The target was a WGR domain-containing protein from Thiotrichaceae, possibly a single domain of a longer chain. Its binding site lay mainly across β-strands, with neighbouring loops and part of a helix.

Target sequence: MIKIWINKKTRRHYTAHFQEDLLGDLILVQSWGSLDSGVGRIQKRLMQNKREGFLAVEAISRTRKKHKYTLINKEAKSGQ

Starting binder, a 66-residue miniprotein: NPEPPEPPEEPAAAGPENTIFANLKTSKAREYYRAFLALLRRAADGEATEADLEEMERYLDLLANQ

The binder's two helices covered a largely nonpolar patch formed by the target's I2, I4, I6, H13, T15, L35 and I72. A short binder strand met the target's G40 and R41, and a proline-rich, acidic loop reached its W32, R12 and R64. All structures and binding effects here were computed, and would need testing by experiment. Each trial made substitutions in the reference, the best binder so far, and only an improvement replaced it.

Trial 1 combined I20V and L37I. The strand residue I20 had lain against the target's G40 and R41, with a backbone hydrogen bond to G40, while L37 in the first helix had rested on the target's L35. The predicted verdict was neutral. In a shifted pose, V20 only grazed the target and I37 met its H13. Both side chains remained aliphatic, which may explain the tolerance.

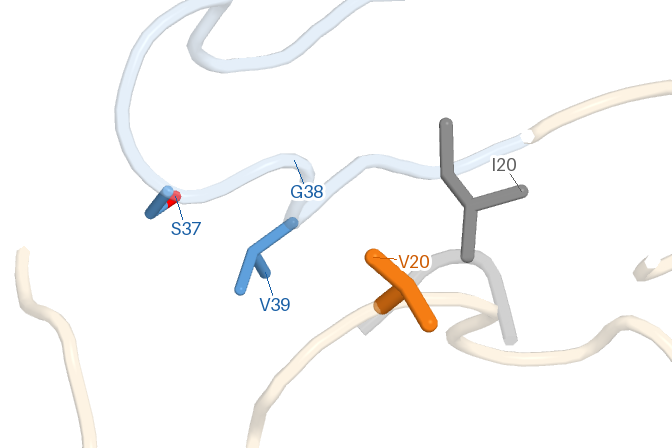
I20V near the target's S37, G38 and V39, with the old binder overlaid on the new pose; old side chains are gray, new ones orange and target residues blue. These views use one predicted model apiece and draw its polar contacts as dashes; the discussion ignores those that don't recur across predictions.

Trial 2 made N18Y, F36M and M56R. N18 had had little contact, whereas the helical F36 and M56 had shared the target's I4 and also touched its T15 and I72, respectively. Against the reference, the variant was computed to be worse. The pose moved, and although Y18 reached the target's R41 and Q43, M36 made little contact and R56 kept only I4. Losing a ring and adding a charge plausibly suited the nonpolar patch poorly.

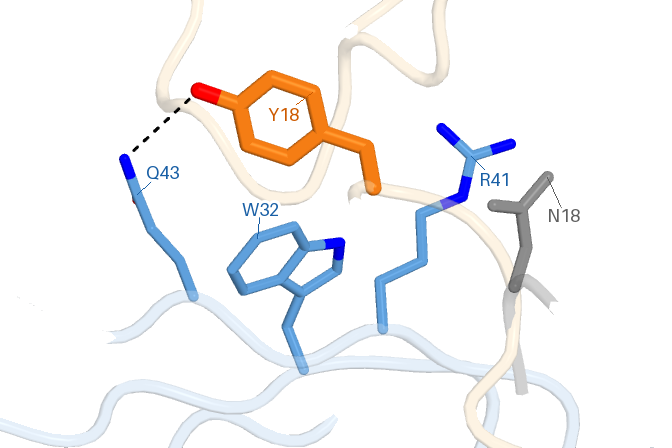
N18Y by the target's W32, R41 and Q43, with the old binder overlaid.

Trial 3 paired R41K with D61E. The binder's R41 had hydrogen-bonded to the target backbone at L35 and D36, and D61 in the second helix had brushed the target's H17. The variant was predicted to bind about as well as the reference. K41 lost those bonds but stayed against L35, while the longer E61 reached the target's I2 and H17, perhaps compensating.

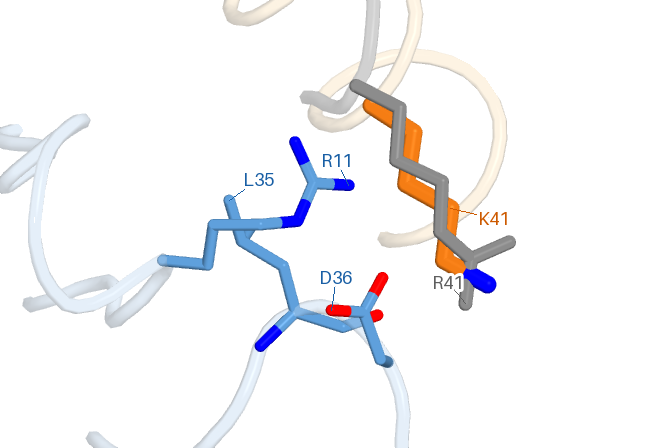
R41K with the target's R11, L35 and D36.

Trial 4 introduced L37F and A43E into the first helix, where L37 had contacted the target's L35 and A43 had skimmed its I6 and I72. The prediction was a loss. F37 met the target's H13 in an altered pose, and E43 formed a salt bridge with its K8. That bridge placed a carboxylate against two isoleucines, a possible desolvation cost, though the bulkier F37 could also have been responsible.

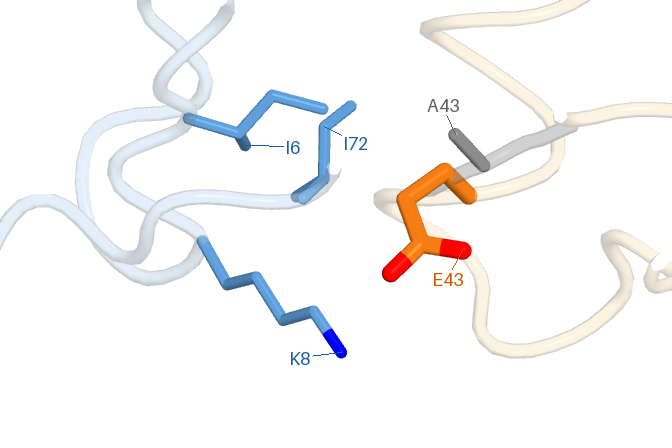
A43E with the target's I6, K8 and I72.

Trial 5 made E54R and D61V in the second helix. E54 had lacked a steady partner, and D61 had only grazed the target's H17. The pair was computed to be better and was carried forward. V61 settled against H17, while R54 just reached the target's K74. The backbone bond from the binder's I20 moved from the target's G40 to G38. A nonpolar side chain may have suited the edge of the patch, but neither substitution was tested alone.

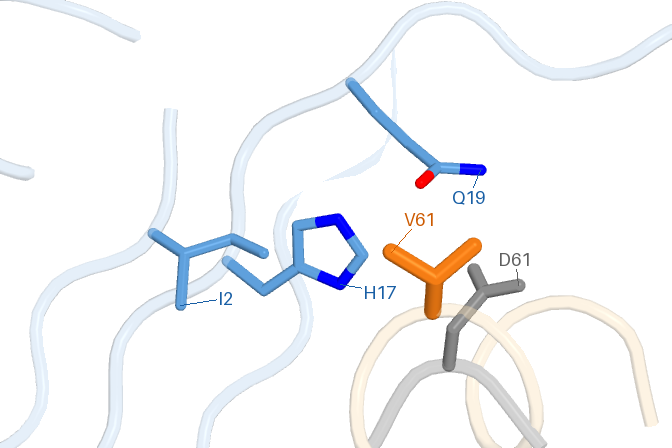
D61V with the target's I2, H17 and Q19.

Trial 6 combined P7L and L40W. The loop residue P7 had touched the target's Y14 and R64, and L40 in the first helix had sat among its I6, H13 and L35. The variant was predicted to bind far less avidly. L7 moved to the target's W32 and Q43. W40 extended to its I4 and T15, while the binder's F36 lost I4. The indole may have crowded a space that leucine already filled, and removing the proline may have loosened the loop.

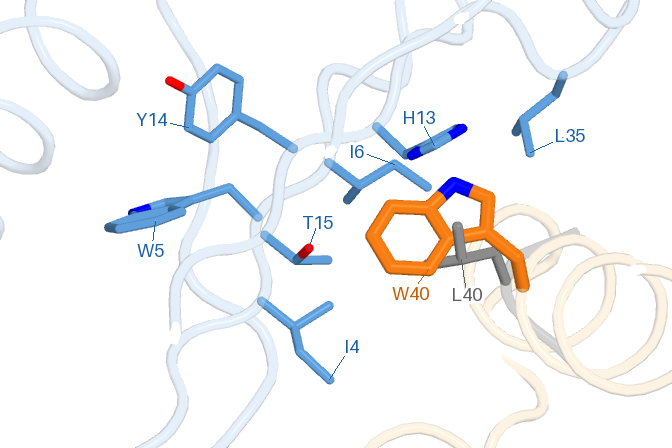
L40W amid the target's I4, I6, H13, T15 and L35.

Trial 7 made E10P, T19V and I20P. E10 had brushed the target's R12, T19 had rested on its G38, and I20 had bonded to G38 while covering G40 through I42. The modelled effect was neutral. P10 gained a backbone bond to R12 and lay against the target's W32, whereas V19 and P20 made little or no contact. Proline lacks an amide hydrogen for strand pairing, so the loop's gain may have offset a poorer strand.

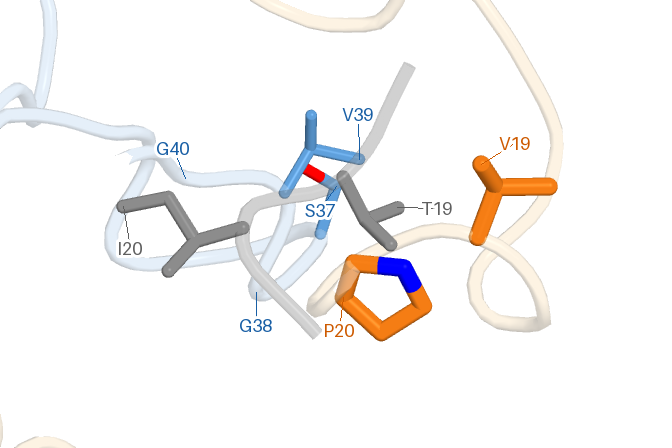
I20P and T19V by the target's S37 through G40, with the old binder overlaid.

Trial 8 introduced P4D and P16E in the loop and E17V in the strand, all at positions without steady target contact. The variant was computed to outperform the reference and replaced it. D4 and E16 merely grazed the target's T63 and V39, and V17 had no steady partner, while the binder's I20 regained its bond to the target's G40. These contacts explained little, although valine's preference for strands may have helped.

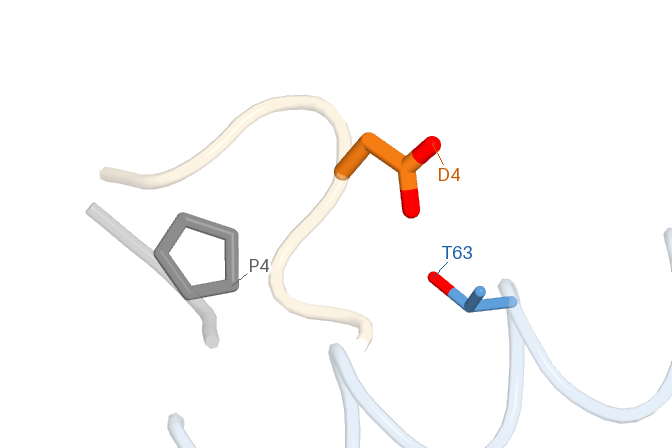
P4D near the target's T63, with the old binder overlaid.

Trial 9 paired D45Y with A64S. D45 in the first helix had formed a salt bridge with the target's R11, and A64 in the second had made a backbone bond to its K44. Predicted binding was about the same. The pose shifted and Y45 lost the bridge, but S64 added a hydrogen bond to the target's H17 and the binder's E6 paired with its R12, suggesting an even exchange.

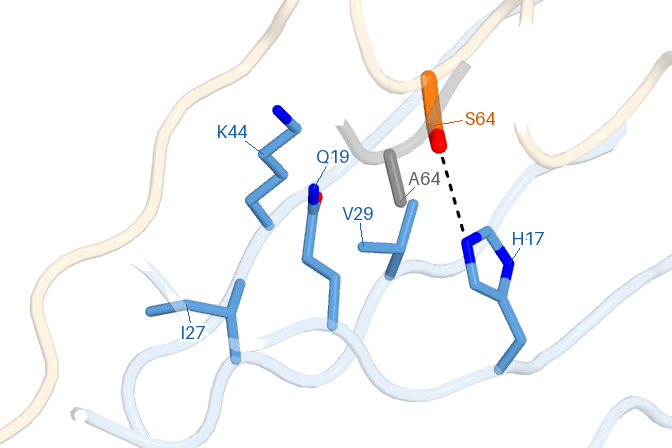
A64S with the target's H17, Q19, V29 and K44.

Trial 10 made P5F and R41H. P5 had had no steady contact, and the binder's R41 had bonded to the target backbone at L35 and D36. The predicted verdict was neutral. F5 lay against the target's L28, R45, A56 and I60, and H41 kept the bond to L35. The loss of the salt bridge from the binder's E9 to the target's R12 may have helped cancel the added packing.

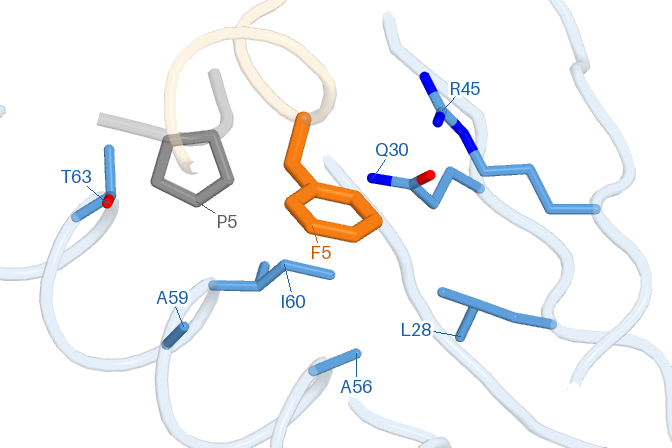
P5F by the target's L28, R45, A56 and I60.

Trial 11 combined F36Y and L37P. F36 had covered the target's I4 and T15, and L37 had lightly touched its H13 and L35, among others. The variant was computed to be far worse. The pose changed, Y36 retained only glancing contact, and P37 had no steady partner. Proline probably disrupted the first helix, though the tyrosine hydroxyl may also have fitted the patch poorly.

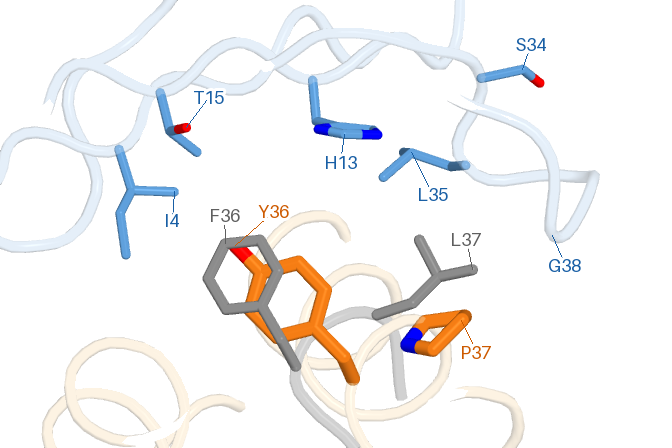
F36Y and L37P with the target's I4, H13, T15 and L35.

Trial 12 made T19I and I20S in the strand. T19 had skimmed the target's V39 and G40, while I20 had bonded to G40 and contacted R41 and I42. The variant was predicted to bind more avidly and became the reference. S20 made little contact, but in the new pose the binder's I19 and V17 paired with the target backbone at I42 and K44, and its E16 bonded to the target's Q43. The pair appeared to favor a new strand register that extended the target's sheet.

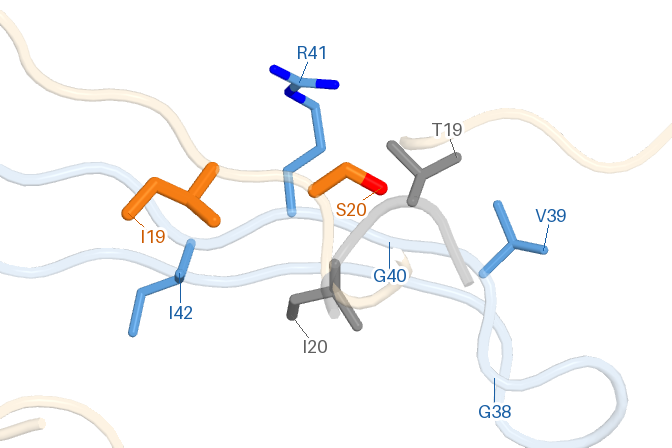
T19I and I20S beside the target's G38 through I42.

Trial 13 introduced N18M and L53E. N18 had hydrogen-bonded to the target's R41 through both backbone and side chain, and L53 in the second helix had grazed its I72. The prediction was a loss. M18 lay against the target's W32, R41 and Q43 without those bonds, and E53 bonded to its backbone at K74. Nonpolar contact was probably a poor replacement for the asparagine's hydrogen bonds.

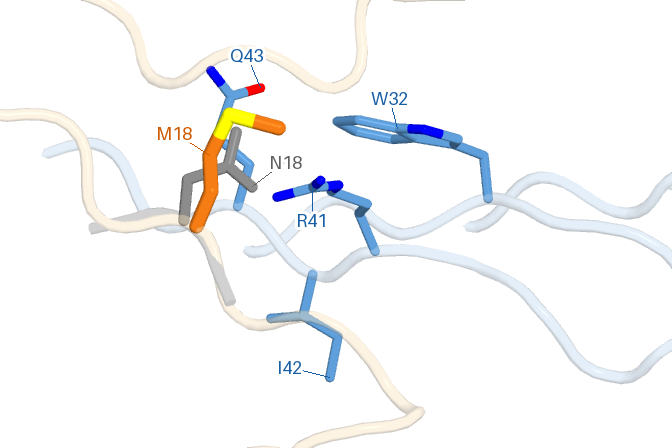
N18M with the target's W32, R41, I42 and Q43.

Trial 14 combined A12P, K25T and L53E. The loop residues A12 and K25 had had no steady partners, and L53 had brushed the target's I72. Relative to the reference, the variant was computed to be worse. P12 and T25 also stayed clear, and E53 met the target's N73. The bonds from the binder's E16 and V17 disappeared, suggesting that the loop changes had indirectly disturbed the strand.

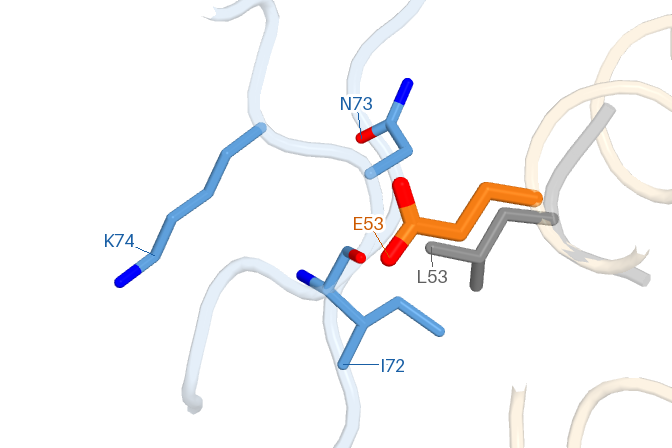
L53E near the target's I72, N73 and K74.

Trial 15 paired Y33L with L53E. Y33 in the first helix had bonded to the target backbone at G38, and L53 had lightly touched its I72. The variant was expected to bind about as well as the reference. L33 had no steady contact, E53 met the target's I2, and the binder's E57 gained a bond to that residue's backbone. The tyrosine thus seemed dispensable here, and L53E did not always bring a loss.

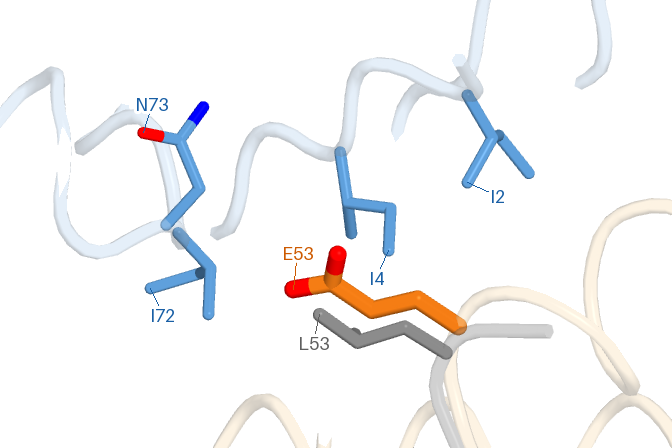
L53E with the target's I2, I4, I72 and N73, with the old binder overlaid.

Trial 16 made K25T in the loop after the strand and S27P in the first helix, neither position having steady target contact. The modelled effect was a loss. The new residues also stayed clear, yet the binder's E16, V17 and N18 lost hydrogen bonds. Both trials containing K25T had lost bonds along this stretch, hinting that the connecting loop positioned the strand, though K25T was never isolated.

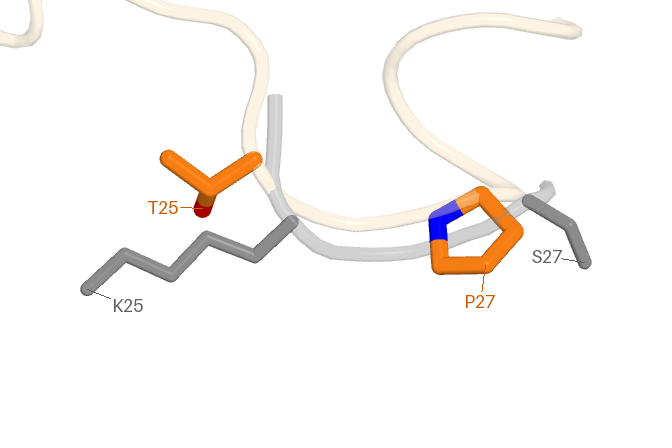
K25T and S27P, with no target residue near enough to draw.

Trial 17 introduced E10P, V17E and N18E. E10 had touched the target's R45, V17 had paired with its K44 backbone, and N18 had bonded to its R41. The variant was computed to fall below the reference. P10 had no steady partner and E17 lost the pairing, although E18 formed a salt bridge with R41. Complementary charge apparently could not make up for a less well paired strand.

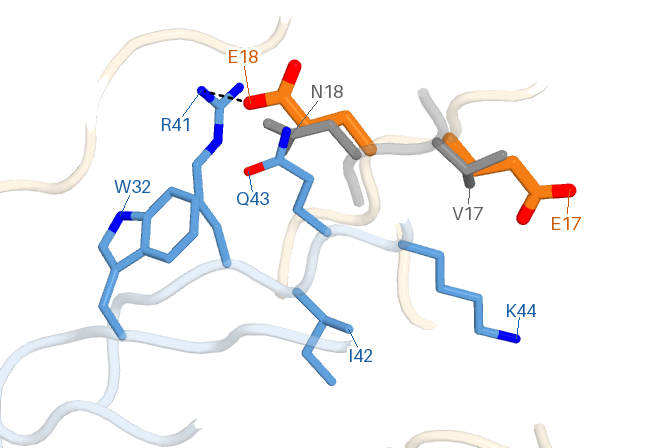
V17E and N18E with the target's W32 and R41 through K44.

Trial 18 combined E16Q and L37K. E16 had hydrogen-bonded to the target's Q43, and L37 had rested on its L35. The variant was predicted to bind less avidly. Q16 kept the contact but not the bond, while K37 traded L35 for hydrogen bonds to the target's H13, S34 and V39. The binder's N18 also lost its side-chain bond to the target's R41. The lysine's new bonds may not have repaid these losses.

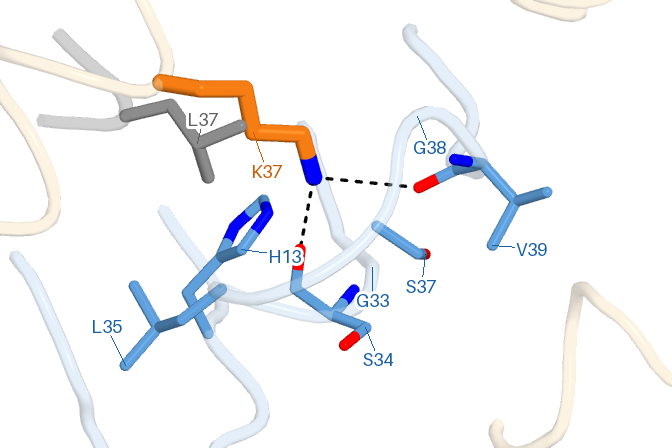
L37K with the target's H13, S34, L35 and V39.

Trial 19 made F21W and F36D. F21, just after the strand, had bonded to the target's G40 backbone and covered G40 through I42, while F36 had contacted its T15. The predicted verdict was a loss. W21 kept the bond but lay over G38 through G40, and D36 had no steady contact. A short, charged side chain probably could not replace the ring on the nonpolar patch, though the displaced W21 may have contributed.

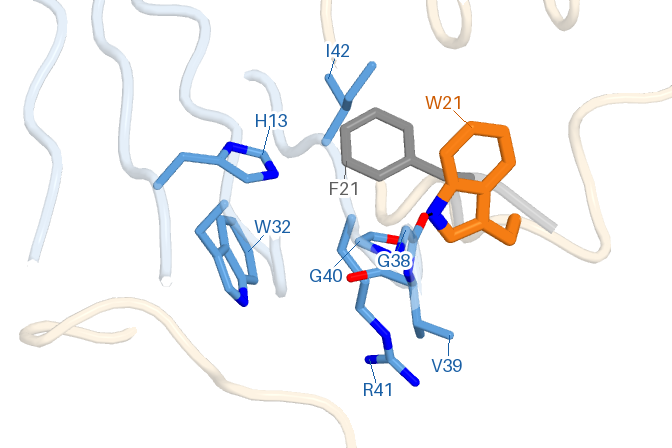
F21W with the target's H13, W32 and G38 through I42.

The best design came from trial 12 and carried P4D, P16E, E17V, T19I, I20S, E54R and D61V. It was predicted to be far better than the starting binder, with a confidently modelled interface.

Final sequence: NPEDPEPPEEPAAAGEVNISFANLKTSKAREYYRAFLALLRRAADGEATEADLREMERYLVLLANQ

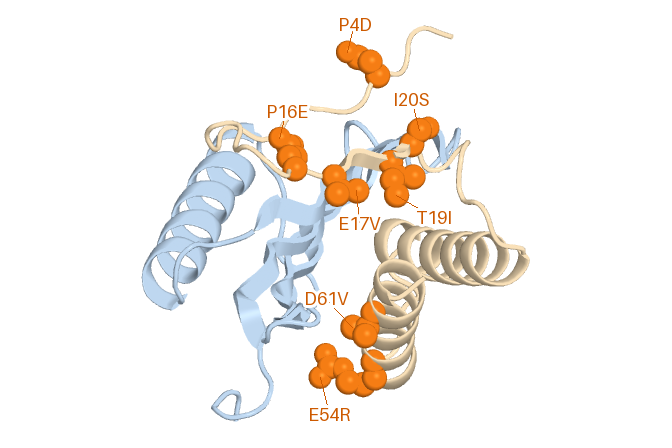
The final complex, with the target pale blue, the binder pale orange and side chains that differ from the start as orange spheres.

The predictions favored a binder that paired with the target's strand from G40 to K44. Suitable binder residues were the β-branched V17 and I19, the hydrogen-bonding E16 and N18 facing the target's Q43 and R41, and F21 over its G40 through I42. On the helices, they favored nonpolar side chains of fitting size: F36, L37, L40, A44, M56 and L60 covered the target's I2, I4, I6, H13, T15, L35 and I72. The acidic, proline-rich loop added packing on the target's W32 and a salt bridge to its R64, while binder positions 33, 41, 45 and 64 tolerated the changes tried.

Because substitutions came in groups, the cautions remained inferences. The predictions disfavored charge or excess bulk on the nonpolar patch, proline within the first helix, replacement of the binder's F36 or N18, and loop changes that unsettled the strand. New salt bridges or extra packing did not by themselves signal a better design.